Nanobody substitutions at the active-site face of bacterial thioredoxin

The nanobody covers the face of bacterial thioredoxin that carries the Trp-Cys-Gly-Pro-Cys active-site motif. This surface offers an exposed tryptophan, a neighbouring loop whose backbone is open to hydrogen bonding, and an acidic stretch leading into a short helix.

Target sequence: MGANVVEINDTNFQAEVISSDQPVLVDFWAPWCGPCRKIAPMIDELASENVGKAKVGKVNVDDSQSSAMQYGIEAIPTLIIFHKGQPVQRFQGIPNKARVQEALDAAKA

Starting nanobody: QLQLVESGGGLVQAGGSMRLSCAASRNIINFHLGWHRQAPGKQRELVAKIVDGVTDYADSVKGRFTISRDNTKNTVYLQMNSLKVEDTAVYYCAAGSEYTGRIYWGQGTQVTVSS

In silico complex, binder last:
């Protein structure tokens, strides 16, 4: 997990995601998931490139079933962008990095 | 597509044993396999998983439950021993594709432990 990526779980989801003053990109993932490992570098890049503008975090669905179920995670990786505690954009599978950044930029307004 | 069907649930006295089975509609070799449960009024929780042949268990069931798989029968098992009333829940089989990340769930089987 990259230095700028927040570890999020069922115990801190409220504080780290819902109560955040910044947009939050949440990567729902698991270690056994091949596609999740493929996008990990892109997630690290998004985190480093958005320091001070948005939060980037990861939720391991094996360890955080309540969060995964609450947001209807049926396949991983799934990226959800939160703004003011509400999901505003969702990407499933291997997303286009530029599209994810555009959605983060839009969430700042 | 992968279909999962749980069986083996029912009523059992505390201290008893029960074995759950999960029949998969196809080969499960490249799947992460697990059992979850949802007790009345509680959220669904992971009970046991197999990842690359390594088993892991929730603290509440360690030493009492054993997950296993039979790839020739496309079946996952949960052996539950020394059952407690707190183990009462609907038990769900889950499989995650290591290649696609798709997660599949069974419909669940009720386990009721009476004192």
């Amino acid at each position: 997990m990259g230095a700028n990526v927040v570890e999020i779980n069922d115990t801190n989801f409220q504080a780290e995601v819902i109560s955040s003053d910044q947009p939050v990109l949440v990567d729902f993932w698991a270690p056994w998931c091949g596609p999740c490992r493929k996008i990990a570098p892109m997630i690290d890049e998004l985190a480093s490139e958005n320091v001070g503008k948005a939060k980037v975090g990861k939720v391991n669905v094996d360890d955080s079933q309540s969060s995964a179920m609450q947001y209807g995670i049926e396949a991983i990786p799934t990226l959800i962008i939160f703004h003011k505690g509400q999901p505003v954009q969702r990407f499933q599978g291997i997303p286009n990095k530029a599209r994810v950044q555009e959605a983060l930029d839009a969430a700042k307004a | 597509q992968l279909q999962l069907v749980e069986s083996g649930g029912g009523l059992v006295q505390a201290g008893g044993s029960m074995r759950l089975s999960c029949a998969a509609s196809r080969n499960i070799i490249n799947f992460h396999l697990g059992w979850h449960r949802q007790a009345p009024g509680k959220q669904r929780e992971l009970v046991a998983k197999i990842v690359d042949g390594v088993t892991d268990y929730a603290d509440s069931v360690k030493g009492r439950f054993t997950i296993s798989r039979d790839n020739t029968k496309n079946t996952v098992y949960l052996q539950m021993n020394s059952l407690k009333v707190e183990d009462t829940a609907v038990y769900y089989c889950a499989a995650g594709s290591e290649y696609t990340g798709r997660i599949y769930w069974g419909q669940g089987t009720q386990v009721t432990v009476s004192s």

All structures and effects on binding here are computed, so they are plausible estimates and not measurements. Residues are numbered sequentially along each chain, not by an antibody scheme.

In the starting model, the binder's CDR3 pairs backbone to backbone with the target: Glu98 with target Gly34, Gly101 with target Ile76, and Ile103 with target Glu74. Ile103 also rests against target Ile76. His32 of CDR1 lies on target Trp32, and Lys49 of CDR2 forms a salt bridge with target Asp62. From the framework, His36 touches and hydrogen bonds to target Gln65, and Arg44 leans on target Met69. Each step makes one substitution in the reference, the best-ranked design up to that point.

Step 1. G101I seems to diminish predicted affinity sharply. Binder Gly101 holds its backbone against target Ile76, and with isoleucine there the binder has no reliable placement. A branched side chain probably cannot fit where the two backbones come so close. The starting design remains the reference.

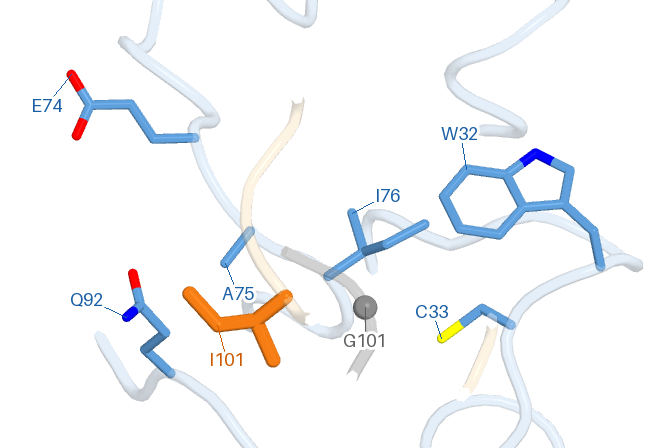
G101I laid onto the earlier pose near target Trp32, Cys33 and Ile76, with the old residue in gray, the new side chain in orange and target residues in blue. These views use one predicted model apiece and draw its polar contacts as dashes; a bond that most other predictions lack is treated as absent in the text.

Step 2. G101K is expected to weaken binding greatly. The arrangement that bonds this position to target Ile76 again gives way to an uncertain one. Lysine is flexible and unbranched, which suggests that the difficulty goes beyond the shape of isoleucine.

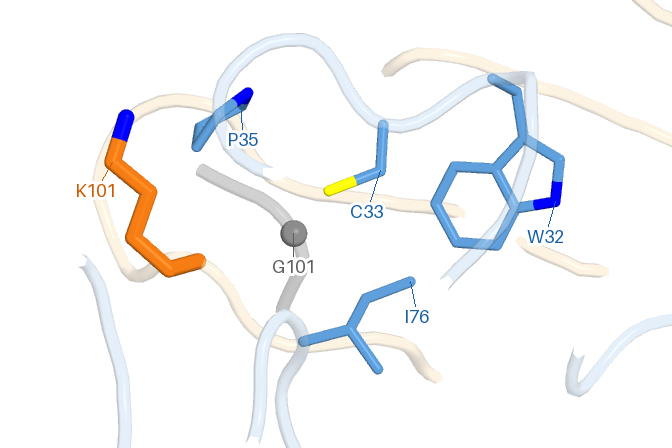
G101K with target Trp32, Cys33, Pro35 and Ile76.

Step 3. Against the reference, Y99F is predicted to leave binding about unchanged. Either ring at this CDR3 position only grazes target Pro35, so the hydroxyl appears to contribute little. Binder Ile103 picks up contact with target Trp32 without evident benefit, and Tyr99 stays.

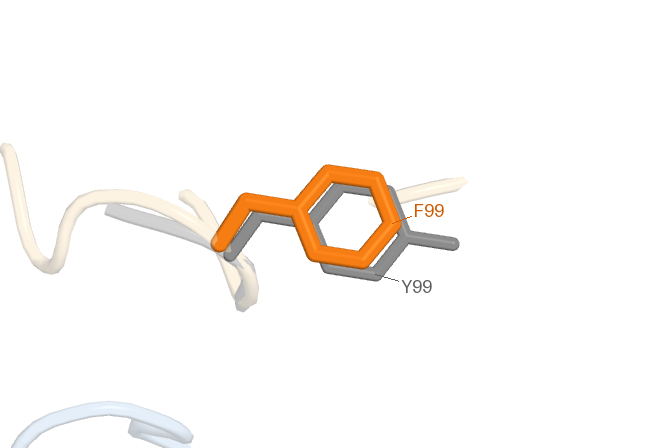
Y99F, with no target residue near enough to be drawn.

Step 4. Note: G96M is expected to weaken the complex severely. Gly96 in the binder's CDR3 hardly reaches target Trp32, yet the methionine variant cannot be placed with confidence. Such a faint contact does not explain the loss. Glycine may be needed to leave room or to shape the loop.

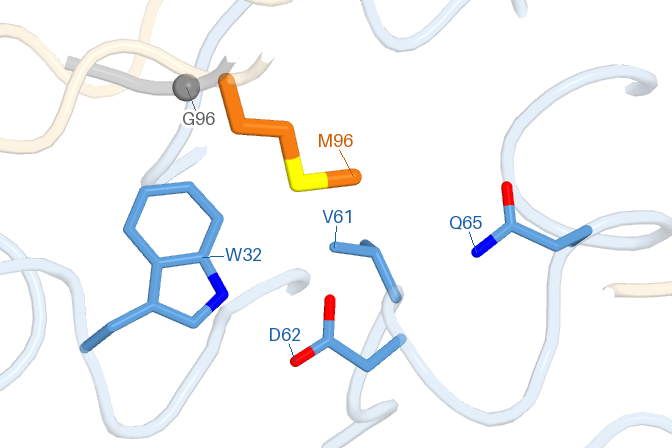
G96M with target Trp32, Val61, Asp62 and Gln65.

Step 5. The binder with H32P is a predicted hit comparable to the reference. Proline lies against target Trp32 as histidine does, so this contact does not seem to require an imidazole ring. Binder Ile103 gains contact with target Trp32, and binder Trp105 with target Gln65, but the substitution is not carried forward.

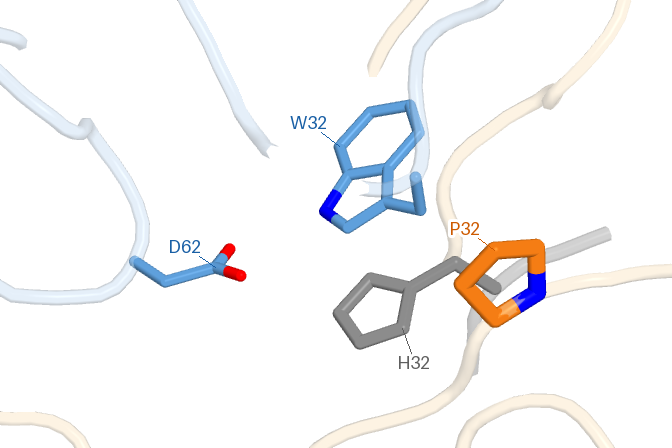
H32P in the binder, with target Trp32 and Asp62.

Step 6. K49Y likely makes a looser binder than the reference, as modelled. Tyrosine settles against target Pro31 and Trp32 and hydrogen bonds to target Arg37, while binder Ile103 also reaches the tryptophan. The salt bridge to target Asp62 is gone, however, and the new contacts apparently do not repay it. Lys49 stays.

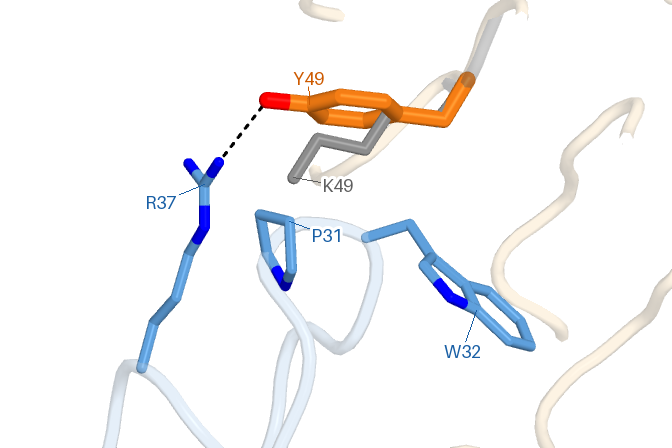
K49Y with target Pro31, Trp32 and Arg37, the old binder laid onto the new pose.

Step 7. K49A seems to cut computed affinity steeply. Alanine can neither reach target Asp62 nor complement its charge, and no dependable complex emerges. Together with the tyrosine result, this points to the salt bridge as an anchor.

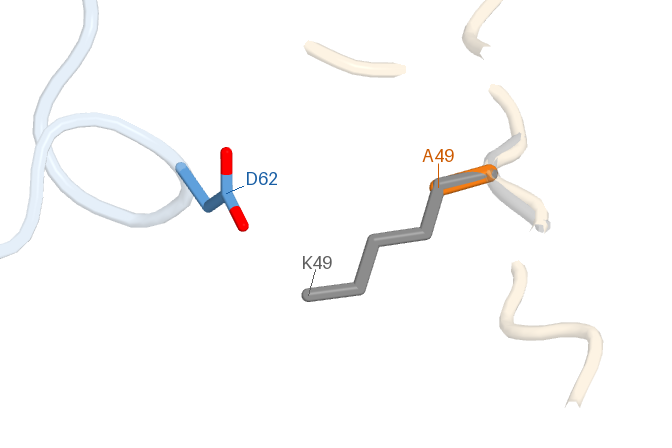
K49A laid onto the earlier pose, with target Asp62.

Step 8. R102Y is expected to weaken binding. Arg102 in CDR3 only brushes target Glu74 and Ala75, whereas tyrosine makes fuller contact with Ala75. The contacts alone do not account for the decline, though losing a positive charge near target Glu74 could contribute. Arg102 stays.

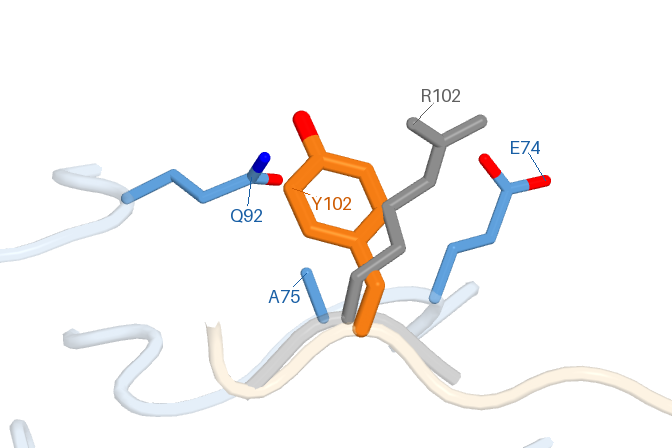
R102Y with target Glu74, Ala75 and Gln92.

Step 9. Against the reference, S97D is predicted to give a better binder. Serine and aspartate alike have only marginal contact with target Trp32. Binder Ile103 now meets that tryptophan and binder Trp105 meets target Gln65, but the same additions bring no gain in step 5, so they are not a sufficient explanation. Aspartate may help to set the conformation of CDR3. The S97D variant becomes the reference.

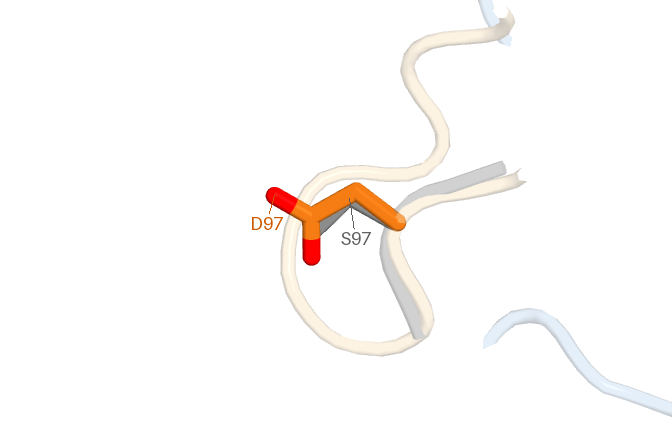
S97D, with no target residue close enough to appear.

Step 10. Note: E98I is expected to strengthen the complex greatly. The backbone hydrogen bond to target Gly34 survives, and isoleucine adds side-chain packing against target Trp32. Binder His32 also gains a hydrogen bond to that tryptophan. A nonpolar side chain plausibly suits the broad indole ring better than a carboxylate, which is costly to remove from water. The reference now carries S97D and E98I.

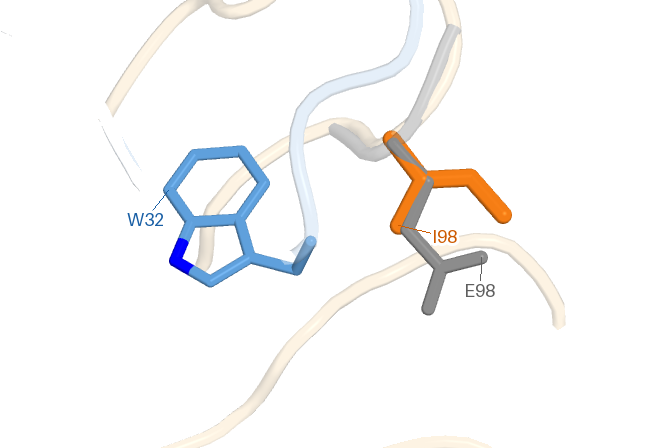
E98I beside target Trp32.

Step 11. The binder with G96L is predicted to be a far weaker hit than the reference. Glycine's light touch on target Trp32 gives way to a complex with no settled geometry. As with methionine, added bulk near the base of CDR3 seems hard to accommodate.

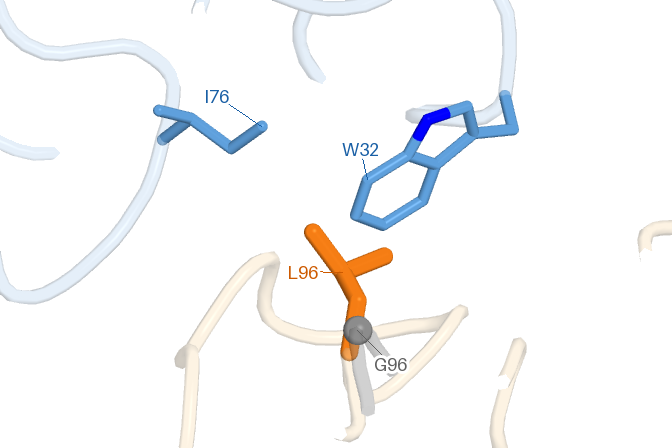
G96L with target Trp32 and Ile76.

Step 12. G96D likely makes the modelled binder much looser than the reference. Where glycine sits at the edge of target Trp32, aspartate also leaves the binder without a trustworthy placement. A short, charged residue thus fares like the larger nonpolar ones, which implicates space or backbone freedom more than polarity. Gly96 stays.

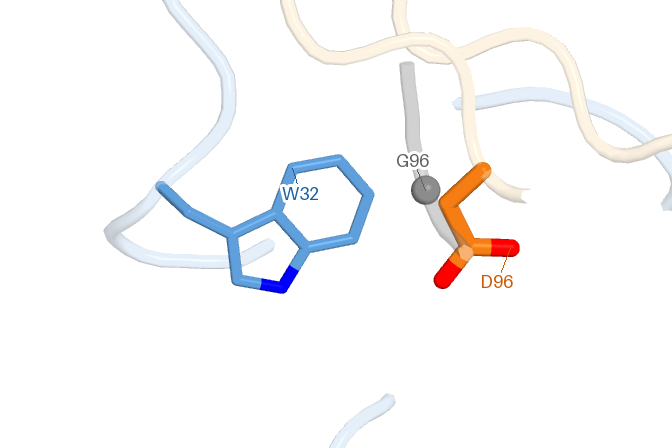
G96D beside target Trp32.

Step 13. G101F seems to diminish predicted affinity by a wide margin. Phenylalanine keeps the backbone bond to target Ile76 and presses against target Trp32, Cys33, Pro35 and Ile76. Elsewhere, binder Ile98 loses its backbone bond to target Gly34, and binder His32 its hydrogen bond to target Trp32. Binder Gln43 trades its bond to target Ser66 for packing and a hydrogen bond at target Asp10, and binder His36 bonds to the backbone of target Asp62. The ring appears to fit only by shifting the binder, and it is not kept.

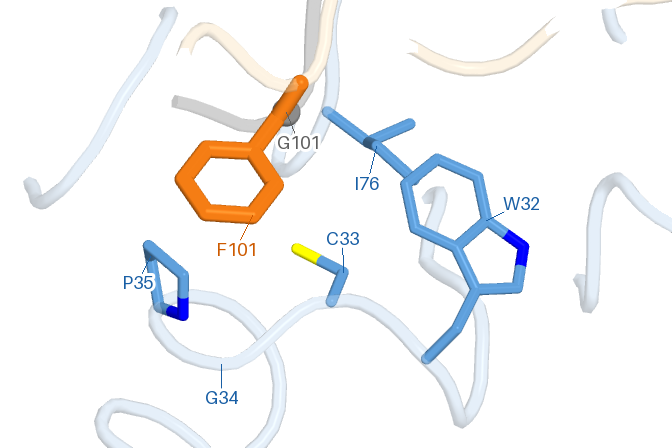
G101F with target Trp32, Cys33, Gly34, Pro35 and Ile76.

Step 14. G101W is expected to weaken binding drastically. Glycine's close pairing with target Ile76 has no credible counterpart, because the variant's position on the target is uncertain. Crowding by the large indole is a reasonable inference.

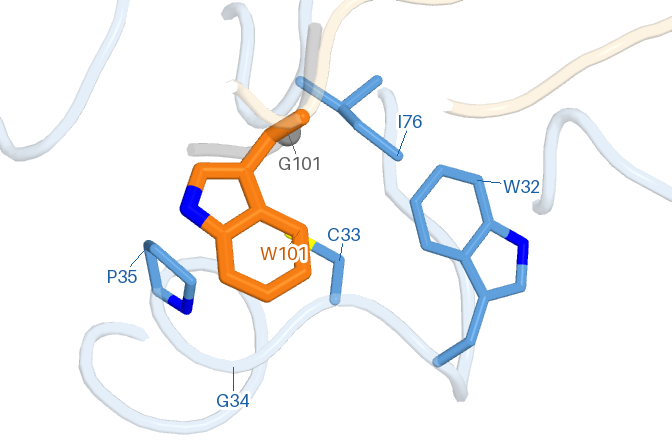
G101W with target Trp32, Cys33, Gly34, Pro35 and Ile76.

Step 15. Against the reference, G101V is predicted to give a far poorer binder. Even this modest side chain, at the point of backbone pairing with target Ile76, yields no convincing bound arrangement. The reference keeps Gly101.

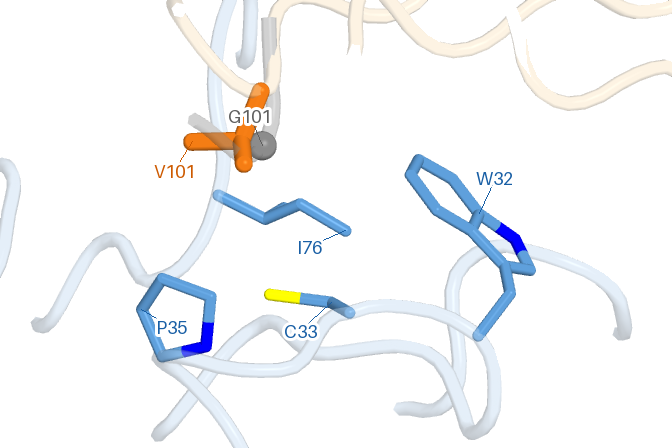
G101V with target Trp32, Cys33, Pro35 and Ile76.

Step 16. Note: H32A is expected to strengthen the complex. Alanine gives up histidine's hydrogen bond to target Trp32 but still touches the ring, and binder Val51 of CDR2 now joins it there. The smaller side chain may let nonpolar groups close around the tryptophan. Proline makes little difference at this position in step 5, but that is in another background. H32A joins S97D and E98I in the reference.

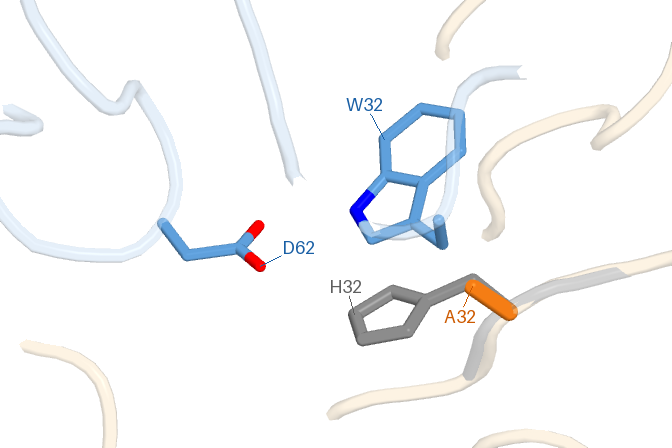
H32A in the binder, with target Trp32 and Asp62.

Step 17. The binder with K49Y is a much weaker predicted hit than this reference. The salt bridge to target Asp62 disappears, and this time tyrosine finds no lasting partner. Binder Val51 also comes away from target Trp32. The lack of compensating contacts may explain why the drop is larger than in step 6. Lys49 stays.

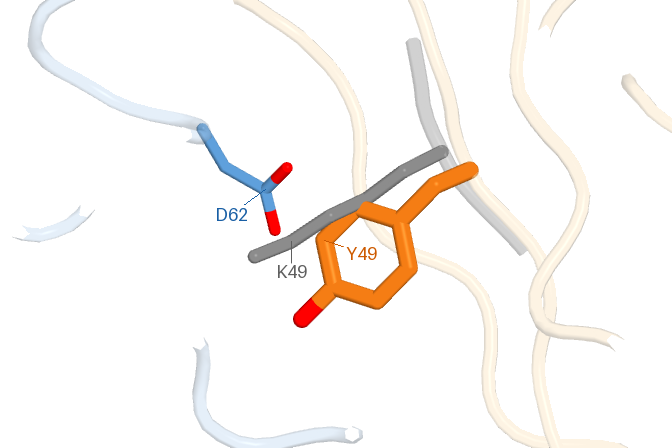
K49Y with target Asp62.

Step 18. G101W likely leaves the binder far looser than the reference, by prediction. In this background tryptophan can be placed, keeping the backbone bond to target Ile76 and lying against target Trp32, Cys33, Gly34, Pro35 and Ile76. As with phenylalanine, binder Ile98 loses its bond to target Gly34, and binder Gln43 leaves target Ser66 for Asp10. Binder Arg44 gains contact with target Gln65. The extra packing again seems to cost the binder its alignment.

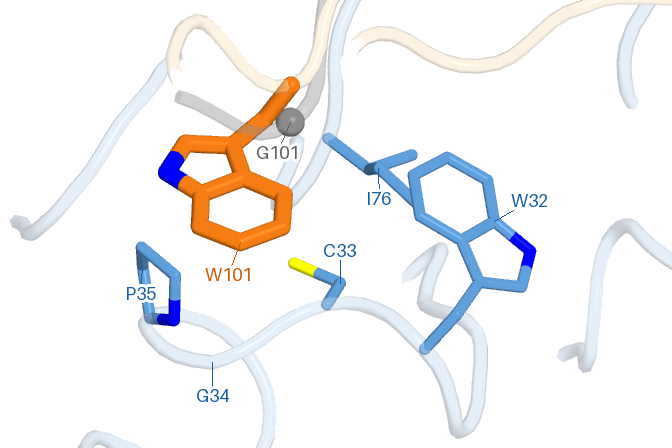
G101W among target Trp32, Cys33, Gly34, Pro35 and Ile76.

Step 19. G101L seems to lower computed affinity greatly. Leucine retains the bond to target Ile76 and touches target Cys33 and Pro35. Binder His36 bonds to the backbone of target Asp62, and binder Arg44 engages target Gln65. Yet binder Gln43 parts from target Ser66, and binder Ile98 from target Gly34. These losses recur in every Gly101 variant that can be placed, suggesting that a side chain here acts as a wedge. The reference is unchanged.

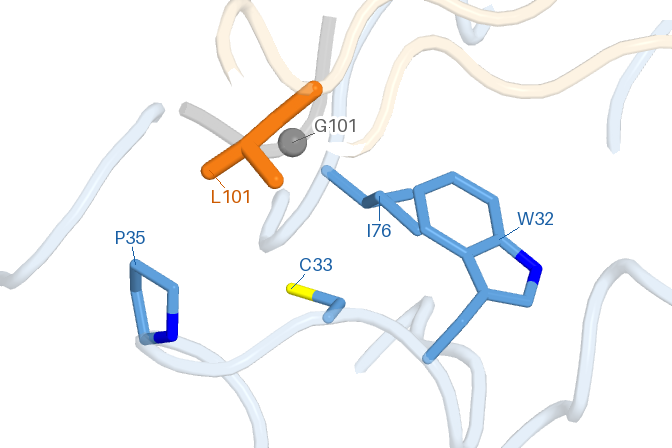
G101L with target Trp32, Cys33, Pro35 and Ile76.

The best design overall carries H32A, S97D and E98I. It is predicted to bind far better than the start, and its interface is modelled with confidence.

Final nanobody: QLQLVESGGGLVQAGGSMRLSCAASRNIINFALGWHRQAPGKQRELVAKIVDGVTDYADSVKGRFTISRDNTKNTVYLQMNSLKVEDTAVYYCAAGDIYTGRIYWGQGTQVTVSS

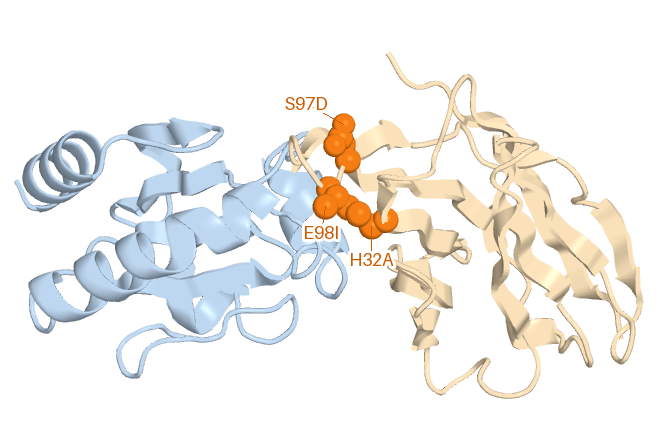
The whole final complex, with the target in pale blue, the binder in pale orange and the side chains changed by H32A, S97D and E98I as orange spheres.

On this target, the predictions favor a CDR3 that pairs its backbone with the target's, from binder positions 98, 101 and 103 to target Gly34, Ile76 and Glu74. They also favor nonpolar side chains around target Trp32. Binder Ala32, Val51 and Ile103 touch it in the final model, and isoleucine is much preferred to glutamate at nearby position 98. Binder Lys49 supplies the positive charge for target Asp62, and aspartate is preferred to serine at binder position 97 for reasons the contacts leave open. Around this core, binder His36 and Trp105 meet target Gln65, while binder Gln43, Arg44 and Arg102 meet target Ser66, Met69 and Ala75, respectively.

The predictions argue against giving up the binder's Lys49 salt bridge or exchanging its Arg102 for tyrosine. Above all, they favor keeping glycine at binder positions 96 and 101, where every replacement tried is expected to bind far worse, even those that add contact with the target.